Researcher: The target is a bacterial winged helix-turn-helix transcriptional regulator.

Target sequence: MGSRRISPELDNALGFNIYRVALLFRKELMKALSDYRMTPEQWQVMQTLWSTEGQLTQNDVAHLTLRDKHTVSRILARLERDGWIKKHPHPTDARAYIVAPTDQAKTLRHEVPSKLHRHFADILSELGTGEAEELLYLLKKLRHRLGDIS

Starting binder: SEELEALIPILQAQIVDTEKQIKDLNAELDAKGTDDIEEEAAGDQAATELNAELNQLRFQLREAQEELAQ

Structure prediction before any mutation:
């Protein structure tokens, strides 16, 4: 078998390239999160909690992350086990609980995003400032067309 | 239209099936209880893909229902 190559048709398709970059970026995110033993999906939940001042219910997390309640419940259980969040009984709804970062996790609110920023800075330096801004604009247009939340 | 009216119950059935797959996958992942981060990441990715499929089906259903209502 000779070398294997991506066909010209796929190599020039926007959908193929968007998906391929997403897979490659997820691998880079795993590397950047290795010191925290956190998956990219767990990181997305932590970003939501740190960006929202206040305590969220499980349903709030599901809504904000576009994930089903069963998926969110599993992710929150792992985050609690690893000391990133605490769960508290909801004051008026026995089926719900309130989620918040632990005091230890609060001290990392700026450090973890800053480390991820530095990790990706070298990769993104391939794009000039105008190119990065244009790419972000175009990606937001596609998200809007696909019915993403604002 | 007749095409939209036929599509809606198909999408509804696909949504129910996908919801069941998500519930079953998360139950399976819970039962494993792995502490291997690579296995946890693979499970999280699989759940993400099913949730994305569910979100797309719900979007298509909403579009079909809105178009039929016009």
């Amino acid at each position: 078998m000779g070398s294997r190559r991506i066909s010209p048709e796929l190599d020039n398709a926007l959908g193929f390239n968007i998906y391929r970059v997403a897979l490659l970026f997820r691998k880079e995110l795993m590397k950047a999160l290795s010191d925290y033993r956190m998956t990219p999906e767990q990181w997305q939940v932590m970003q939501t909690l740190w960006s929202t001042e206040g305590q969220l219910t499980q349903n709030d997390v599901a809504h904000l992350t576009l994930r089903d309640k069963h998926t969110v419940s599993r992710i929150l259980a792992r985050l609690e086990r690893d000391g990133w969040i605490k769960k508290h009984p909801h004051p008026t709804d026995a089926r719900a609980y309130i989620v918040a970062p632990t005091d230890q996790a609060k001290t990392l609110r700026h450090e973890v995003p800053s480390k991820l920023h530095r990790h990706f800075a070298d990769i993104l330096s391939e794009l000039g400032t105008g190119e990065a801004e244009e790419l972000l604009y175009l990606l937001k247009k596609l998200r809007h067309r696909l019915g993403d939340i604002s | 239209s007749e095409e939209l009216e036929a599509l809606i119950p198909i999408l509804q059935a696909q949504i129910v099936d996908t919801e069941k797959q998500i519930k079953d996958l998360n139950a399976e992942l819970d039962a494993k209880g792995t502490d291997d981060i690579e296995e946890e990441a693979a499970g999280d990715q699989a759940a993400t893909e099913l949730n994305a499929e569910l979100n797309q089906l719900r979007f298509q259903l909403r579009e079909a229902q809105e178009e039929l209502a016009q």

Modeller: All structures and binding effects here are computed, not measured.

Researcher: What does Leu29Met do in the binder's first helix?

Modeller: It is predicted to impair binding, so leucine stays. Both side chains rest against target Arg74, and the contacts don't explain the difference.

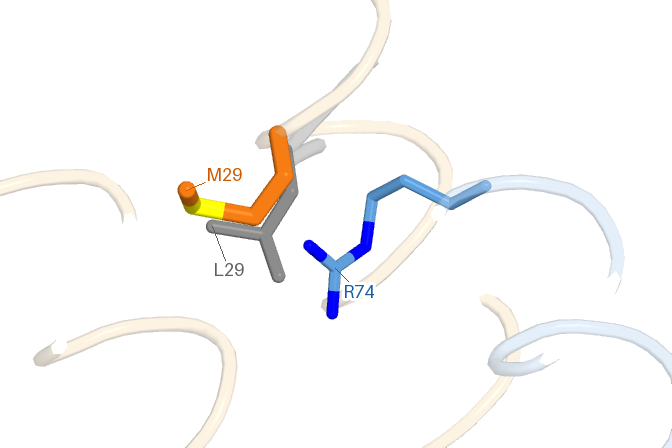
Leu29Met beside target Arg74, with the old side chain in gray, the new one in orange and the target in blue. Throughout, dashed lines are the polar contacts of just the one model drawn; the text counts only contacts that most of the models share.

Researcher: And Asp44Pro, in the second helix?

Modeller: That mutant is predicted to bind far more weakly, with no reliable placement on the target. Binder Asp44 hydrogen-bonds to target Thr39 and forms a salt bridge with target Arg74, despite lying near the like charge of target Glu41. Proline's side chain can make neither bond and probably distorts the helix too.

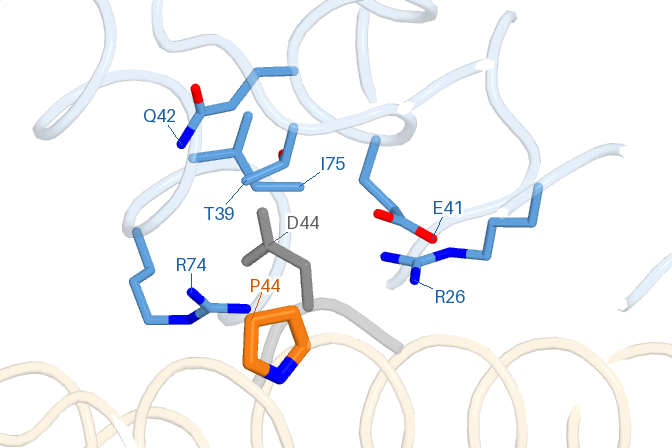
Asp44Pro overlaid on the earlier pose, near target Thr39, Glu41 and Arg74.

Researcher: What about Gln45Ala, next door?

Modeller: Predicted binding is about the same. Glutamine lies against target Arg26, whereas alanine only grazes it and target Glu41, so that packing seems to contribute little. Glutamine stays.

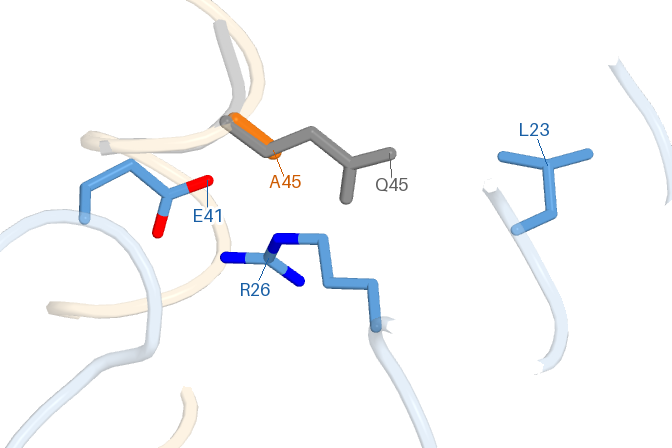
Gln45Ala with target Leu23, Arg26 and Glu41.

Researcher: How does Asp30Ser+Glu40Ile fare, with a mutation in each helix?

Modeller: It is predicted to bind more tightly and becomes the best design so far. Position 30 only brushes target Arg74 either way. Isoleucine keeps the glutamate's packing against target Thr39 and Arg78 but loses the salt bridge to that arginine, which now pairs with Asp35 in the binder's loop. The exchange may help, though neither mutation can be credited alone.

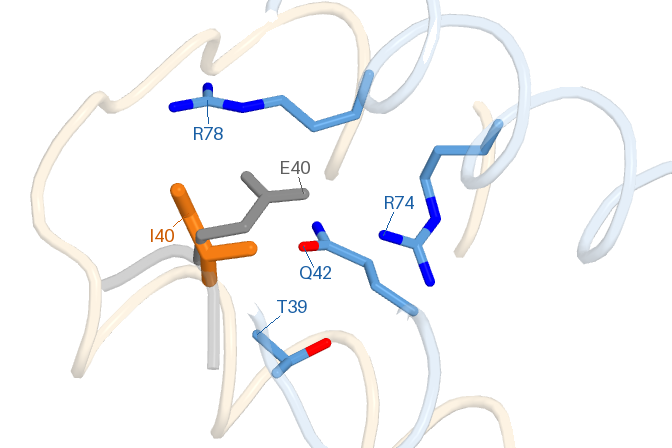
Glu40Ile among target Thr39, Gln42, Arg74 and Arg78.

Researcher: What happens on adding Asp44Thr+Phe59Tyr, both in the second helix?

Modeller: The pair is predicted to impair binding severely, leaving no dependable bound structure. Threonine lacks the charge to pair with target Arg74, while tyrosine adds a hydroxyl to a ring that lay against target Leu146 and Gly147. Given the proline result, I suspect the loss of aspartate, but the effects aren't separated.

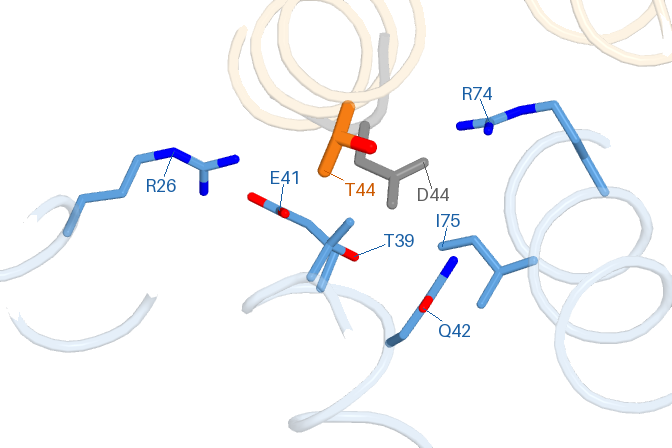
Asp44Thr superimposed on the earlier pose, with target Thr39, Glu41 and Arg74.

Researcher: And Phe59Ser by itself?

Modeller: Binding is predicted to change little, and phenylalanine stays. Serine loses the packing on target Leu146 and Gly147, suggesting that the ring is dispensable. Elsewhere, binder Ala47 meets target Thr71, while binder Asn51 gives up its hydrogen bond to that threonine and replaces binder Asn55 in bonding to the backbone of target Leu66.

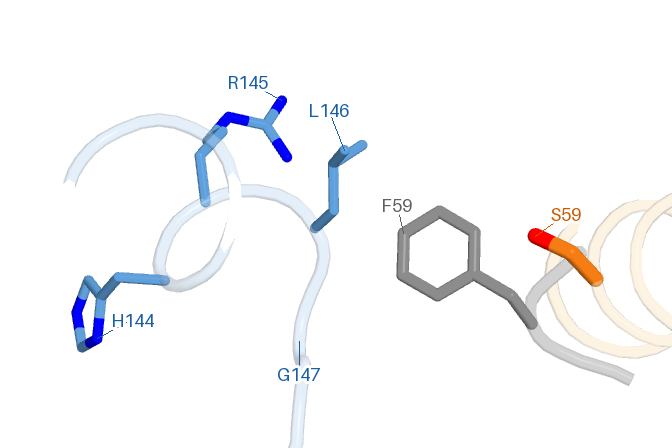
Phe59Ser beside target His144, Arg145, Leu146 and Gly147.

Researcher: What does the charge reversal Glu2Lys do?

Modeller: It leaves predicted binding essentially unchanged and isn't kept. Neither residue makes lasting contact with the target from this spot at the start of the first helix.

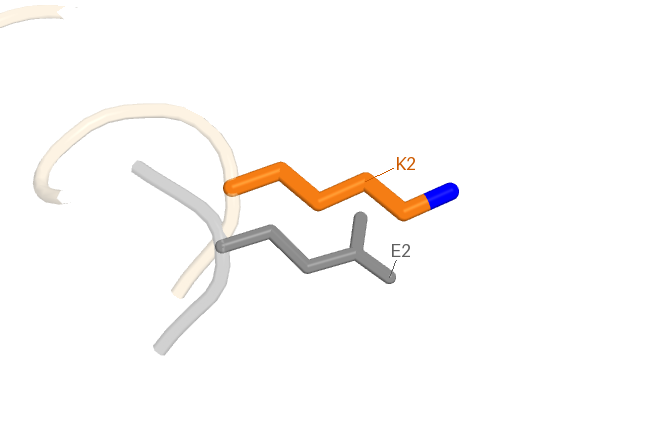
Glu2Lys, with no target residue near enough to show.

Researcher: How about Gln45Glu?

Modeller: This mutant is predicted to bind about as well as the best design so far, which stands. Glutamate keeps the packing on target Arg26 and adds a salt bridge to it. The cost of shedding water, or repulsion from nearby target Glu41, may offset that attraction.

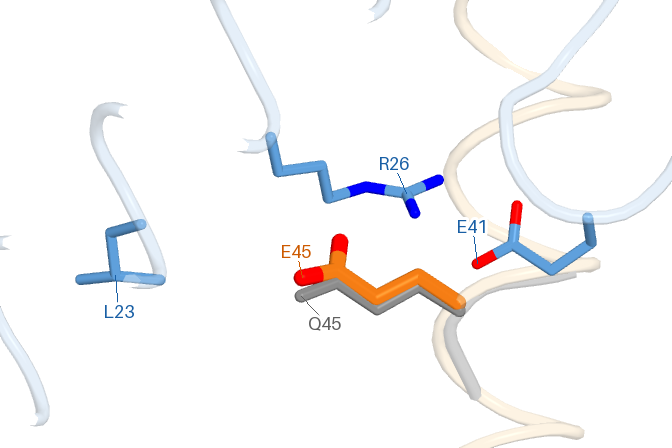
Gln45Glu near target Leu23, Arg26 and Glu41.

Researcher: What comes of Asn26Phe+Ile37Asp?

Modeller: The mutant is predicted to bind much more weakly, and its placement is uncertain. From the first helix, binder Asn26 nestles against target His70, Thr71 and Arg74, hydrogen-bonding to the threonine and arginine. A bulky phenyl ring cannot supply those bonds. In the second helix, aspartate replaces an isoleucine that leaned on target Arg37. Either mutation, or both, could be responsible.

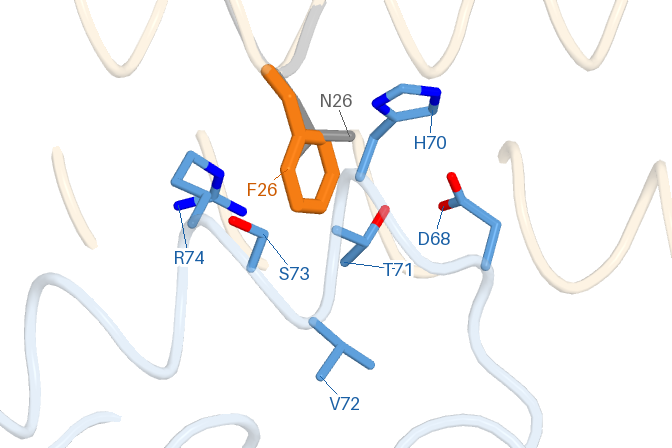
Asn26Phe placed on the earlier pose, among target His70, Thr71 and Arg74.

Researcher: And Lys23His, in the first helix?

Modeller: No real change in binding is predicted, so lysine remains. Both residues lie against target His70, a contact that apparently doesn't require lysine.

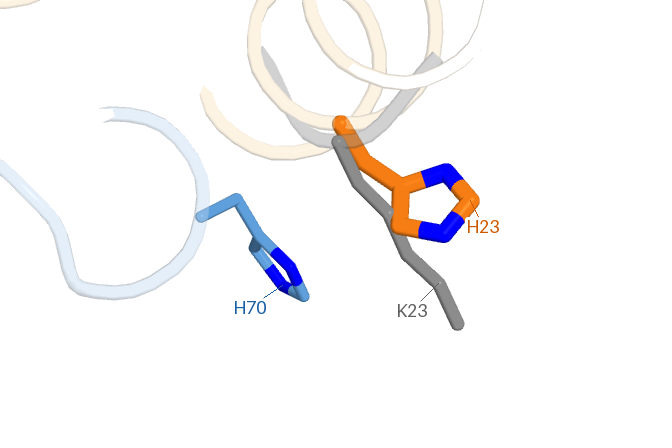
Lys23His next to target His70.

Researcher: What does Ile40Gln do?

Modeller: It is predicted to improve binding and is carried forward. Glutamine gives up isoleucine's packing on target Thr39, still rests on target Arg78, and gains a hydrogen bond to target Gln42. An amide probably suits this polar patch better than a hydrocarbon. Binder Ile37 also gains contact with target Met38, as does binder Asn51 with target Asp68.

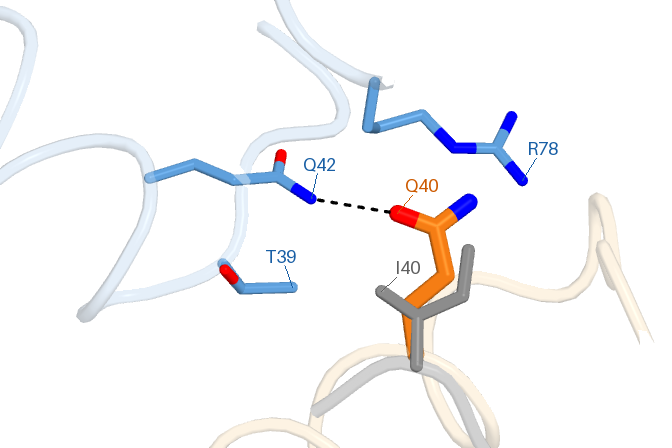
Ile40Gln with target Thr39, Gln42 and Arg78.

Researcher: What about Asp35Gln, in the loop?

Modeller: The mutant is predicted to bind more weakly, so aspartate stays. The backbone hydrogen bond to target Arg37 survives, but neutral glutamine loses the salt bridges to target Arg78 and Arg81, the likeliest cause. Binder Gln56 also loses contact with target Leu146.

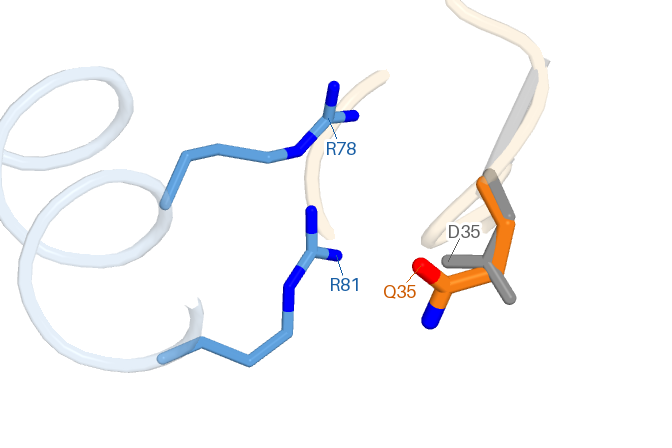
Asp35Gln beside target Arg78 and Arg81.

Researcher: And Leu29Phe+Asp44Met together?

Modeller: They are predicted to impair binding greatly, and no convincing complex emerges. Phenylalanine puts more bulk where leucine met target Arg74, and methionine cannot reproduce aspartate's polar bonds to target Thr39 and Arg74. Every mutant lacking binder Asp44 has fared badly, which points to that position, although the ring may contribute here.

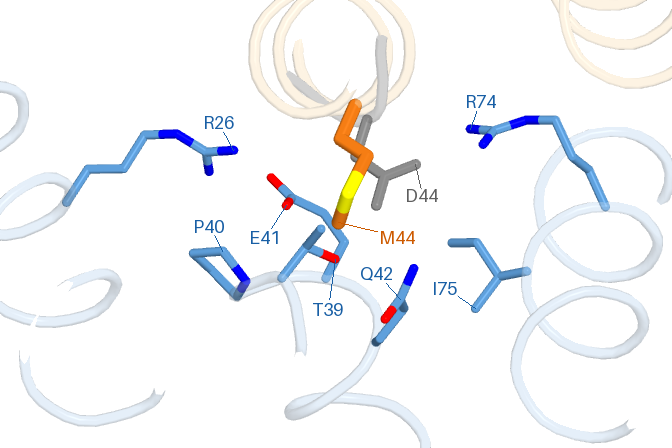
Asp44Met overlaid on the earlier pose, near target Thr39, Glu41 and Arg74.

Researcher: How does Asn51Asp fare in the second helix?

Modeller: It is predicted to bind more tightly, making it the best design so far. Asparagine touched target Arg67 and hydrogen-bonded to target Asp68 and Thr71. Aspartate keeps the bond to the threonine, packs against it, and forms a salt bridge with the arginine. That charge pairing seems to outweigh the lost contacts with target Asp68 and between binder Gln56 and target Leu146.

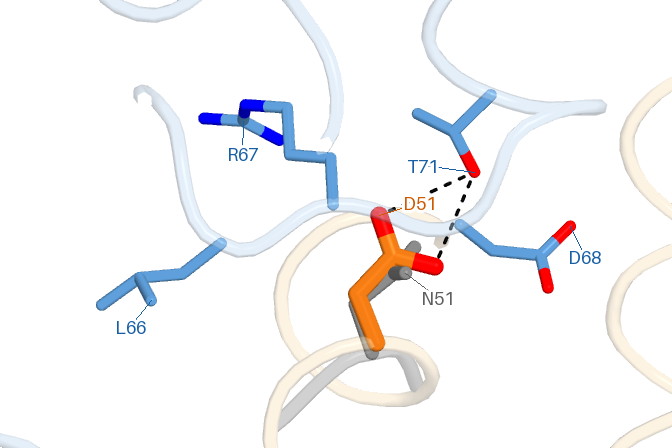
Asn51Asp among target Leu66, Arg67, Asp68 and Thr71.

Researcher: What does Asn26Arg do?

Modeller: This mutation alone is predicted to impair binding sharply, with no trustworthy bound arrangement. The compact asparagine hydrogen-bonded to target Thr71 and Arg74. Arginine is probably too large for that space, as phenylalanine may have been, and it brings positive charge close to target Arg74.

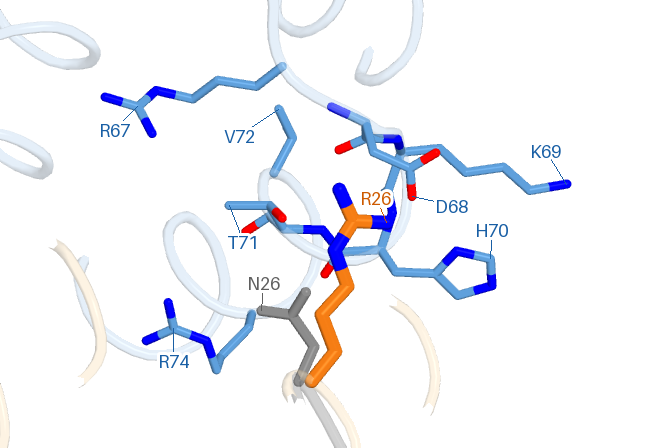
Asn26Arg superimposed on the earlier pose, with target His70, Thr71 and Arg74.

Researcher: And Ile37Met?

Modeller: Predicted binding holds about level, and isoleucine is retained. Methionine covers the same target residues, Arg37 and Met38, so either hydrophobic shape appears to serve.

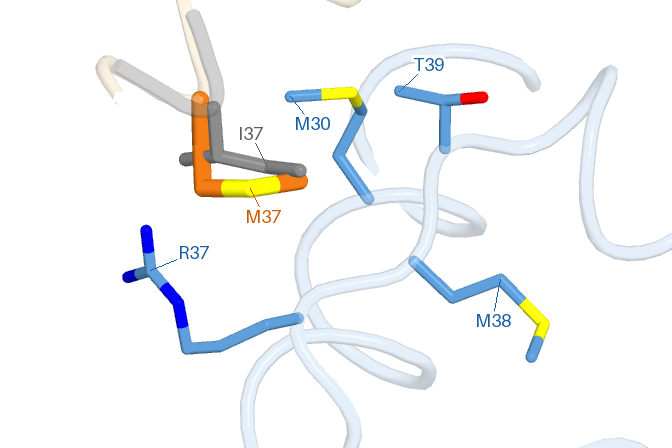
Ile37Met near target Met30, Arg37, Met38 and Thr39.

Researcher: What happens with Asp51Glu?

Modeller: The mutant is predicted to bind more weakly, so aspartate stays. Glutamate keeps the salt bridge to target Arg67 and the hydrogen bond to target Thr71, and adds a bond to the backbone of target Asp68. Target Arg145 gains packing from binder Phe59 and a salt bridge from binder Glu63, but binder Asn55 loses its bond to the backbone of target Leu66. The longer side chain may shift the helix, though the contacts don't clearly explain the result.

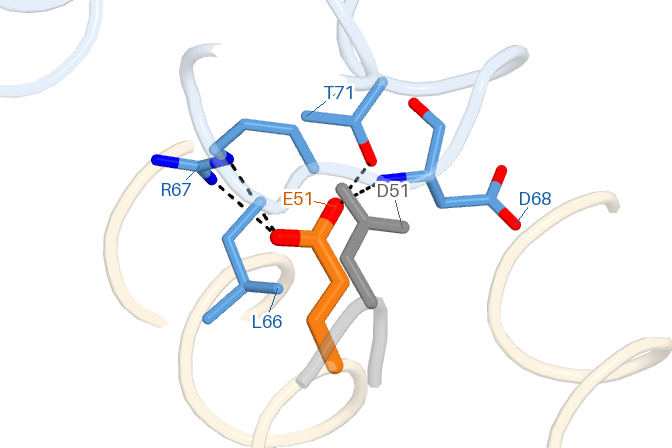
Asp51Glu with target Leu66, Arg67, Asp68 and Thr71.

Researcher: How about Thr48Ser, in the second helix?

Modeller: It is predicted to make little difference to binding, and threonine stays. Either hydroxyl hydrogen-bonds to target Arg67, so threonine's methyl group seems unimportant.

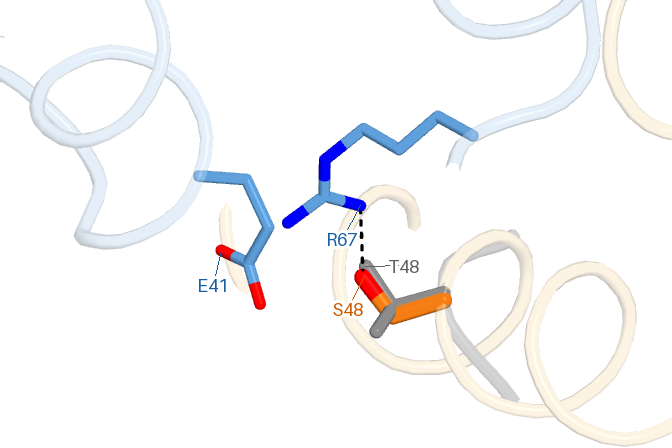
Thr48Ser beside target Glu41 and Arg67.

Researcher: Which design is best overall?

Modeller: The one carrying Asp30Ser+Glu40Gln+Asn51Asp. It is predicted to bind far more tightly than the starting binder, and its interface is modelled with confidence.

Final binder: SEELEALIPILQAQIVDTEKQIKDLNAELSAKGTDDIEEQAAGDQAATELDAELNQLRFQLREAQEELAQ

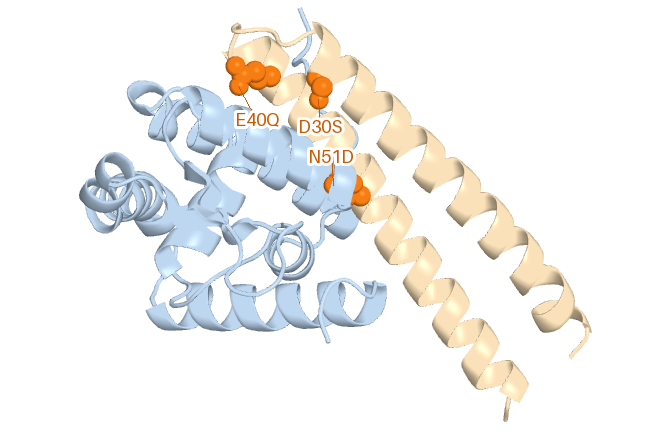
The final complex, with the target in pale blue, the binder in pale orange and the side chains that differ from the start as orange spheres.

Researcher: What does this target want from a binder?

Modeller: The predictions favor short acidic side chains facing its arginines: binder Asp44 at target Arg74, binder Asp51 at target Arg67, and binder Asp35 at target Arg78 and Arg81. They also favor well-placed amides, with binder Asn26 bonding to target Thr71 and Arg74, and binder Gln40 reaching target Gln42.

Around that polar core, leucine is preferred to methionine at binder position 29, while either isoleucine or methionine suits 37, and either threonine or serine suits 48. Binder positions 2, 23, 45 and 59 tolerate the single mutations tried.

The predictions argue most strongly against replacing binder Asp44 or putting a large side chain at 26, and also against neutralizing 35 or lengthening the acid at 51. An extra salt bridge does not guarantee tighter predicted binding, as Gln45Glu and Asp51Glu show: the position and reach of a charge appear to matter along with its sign.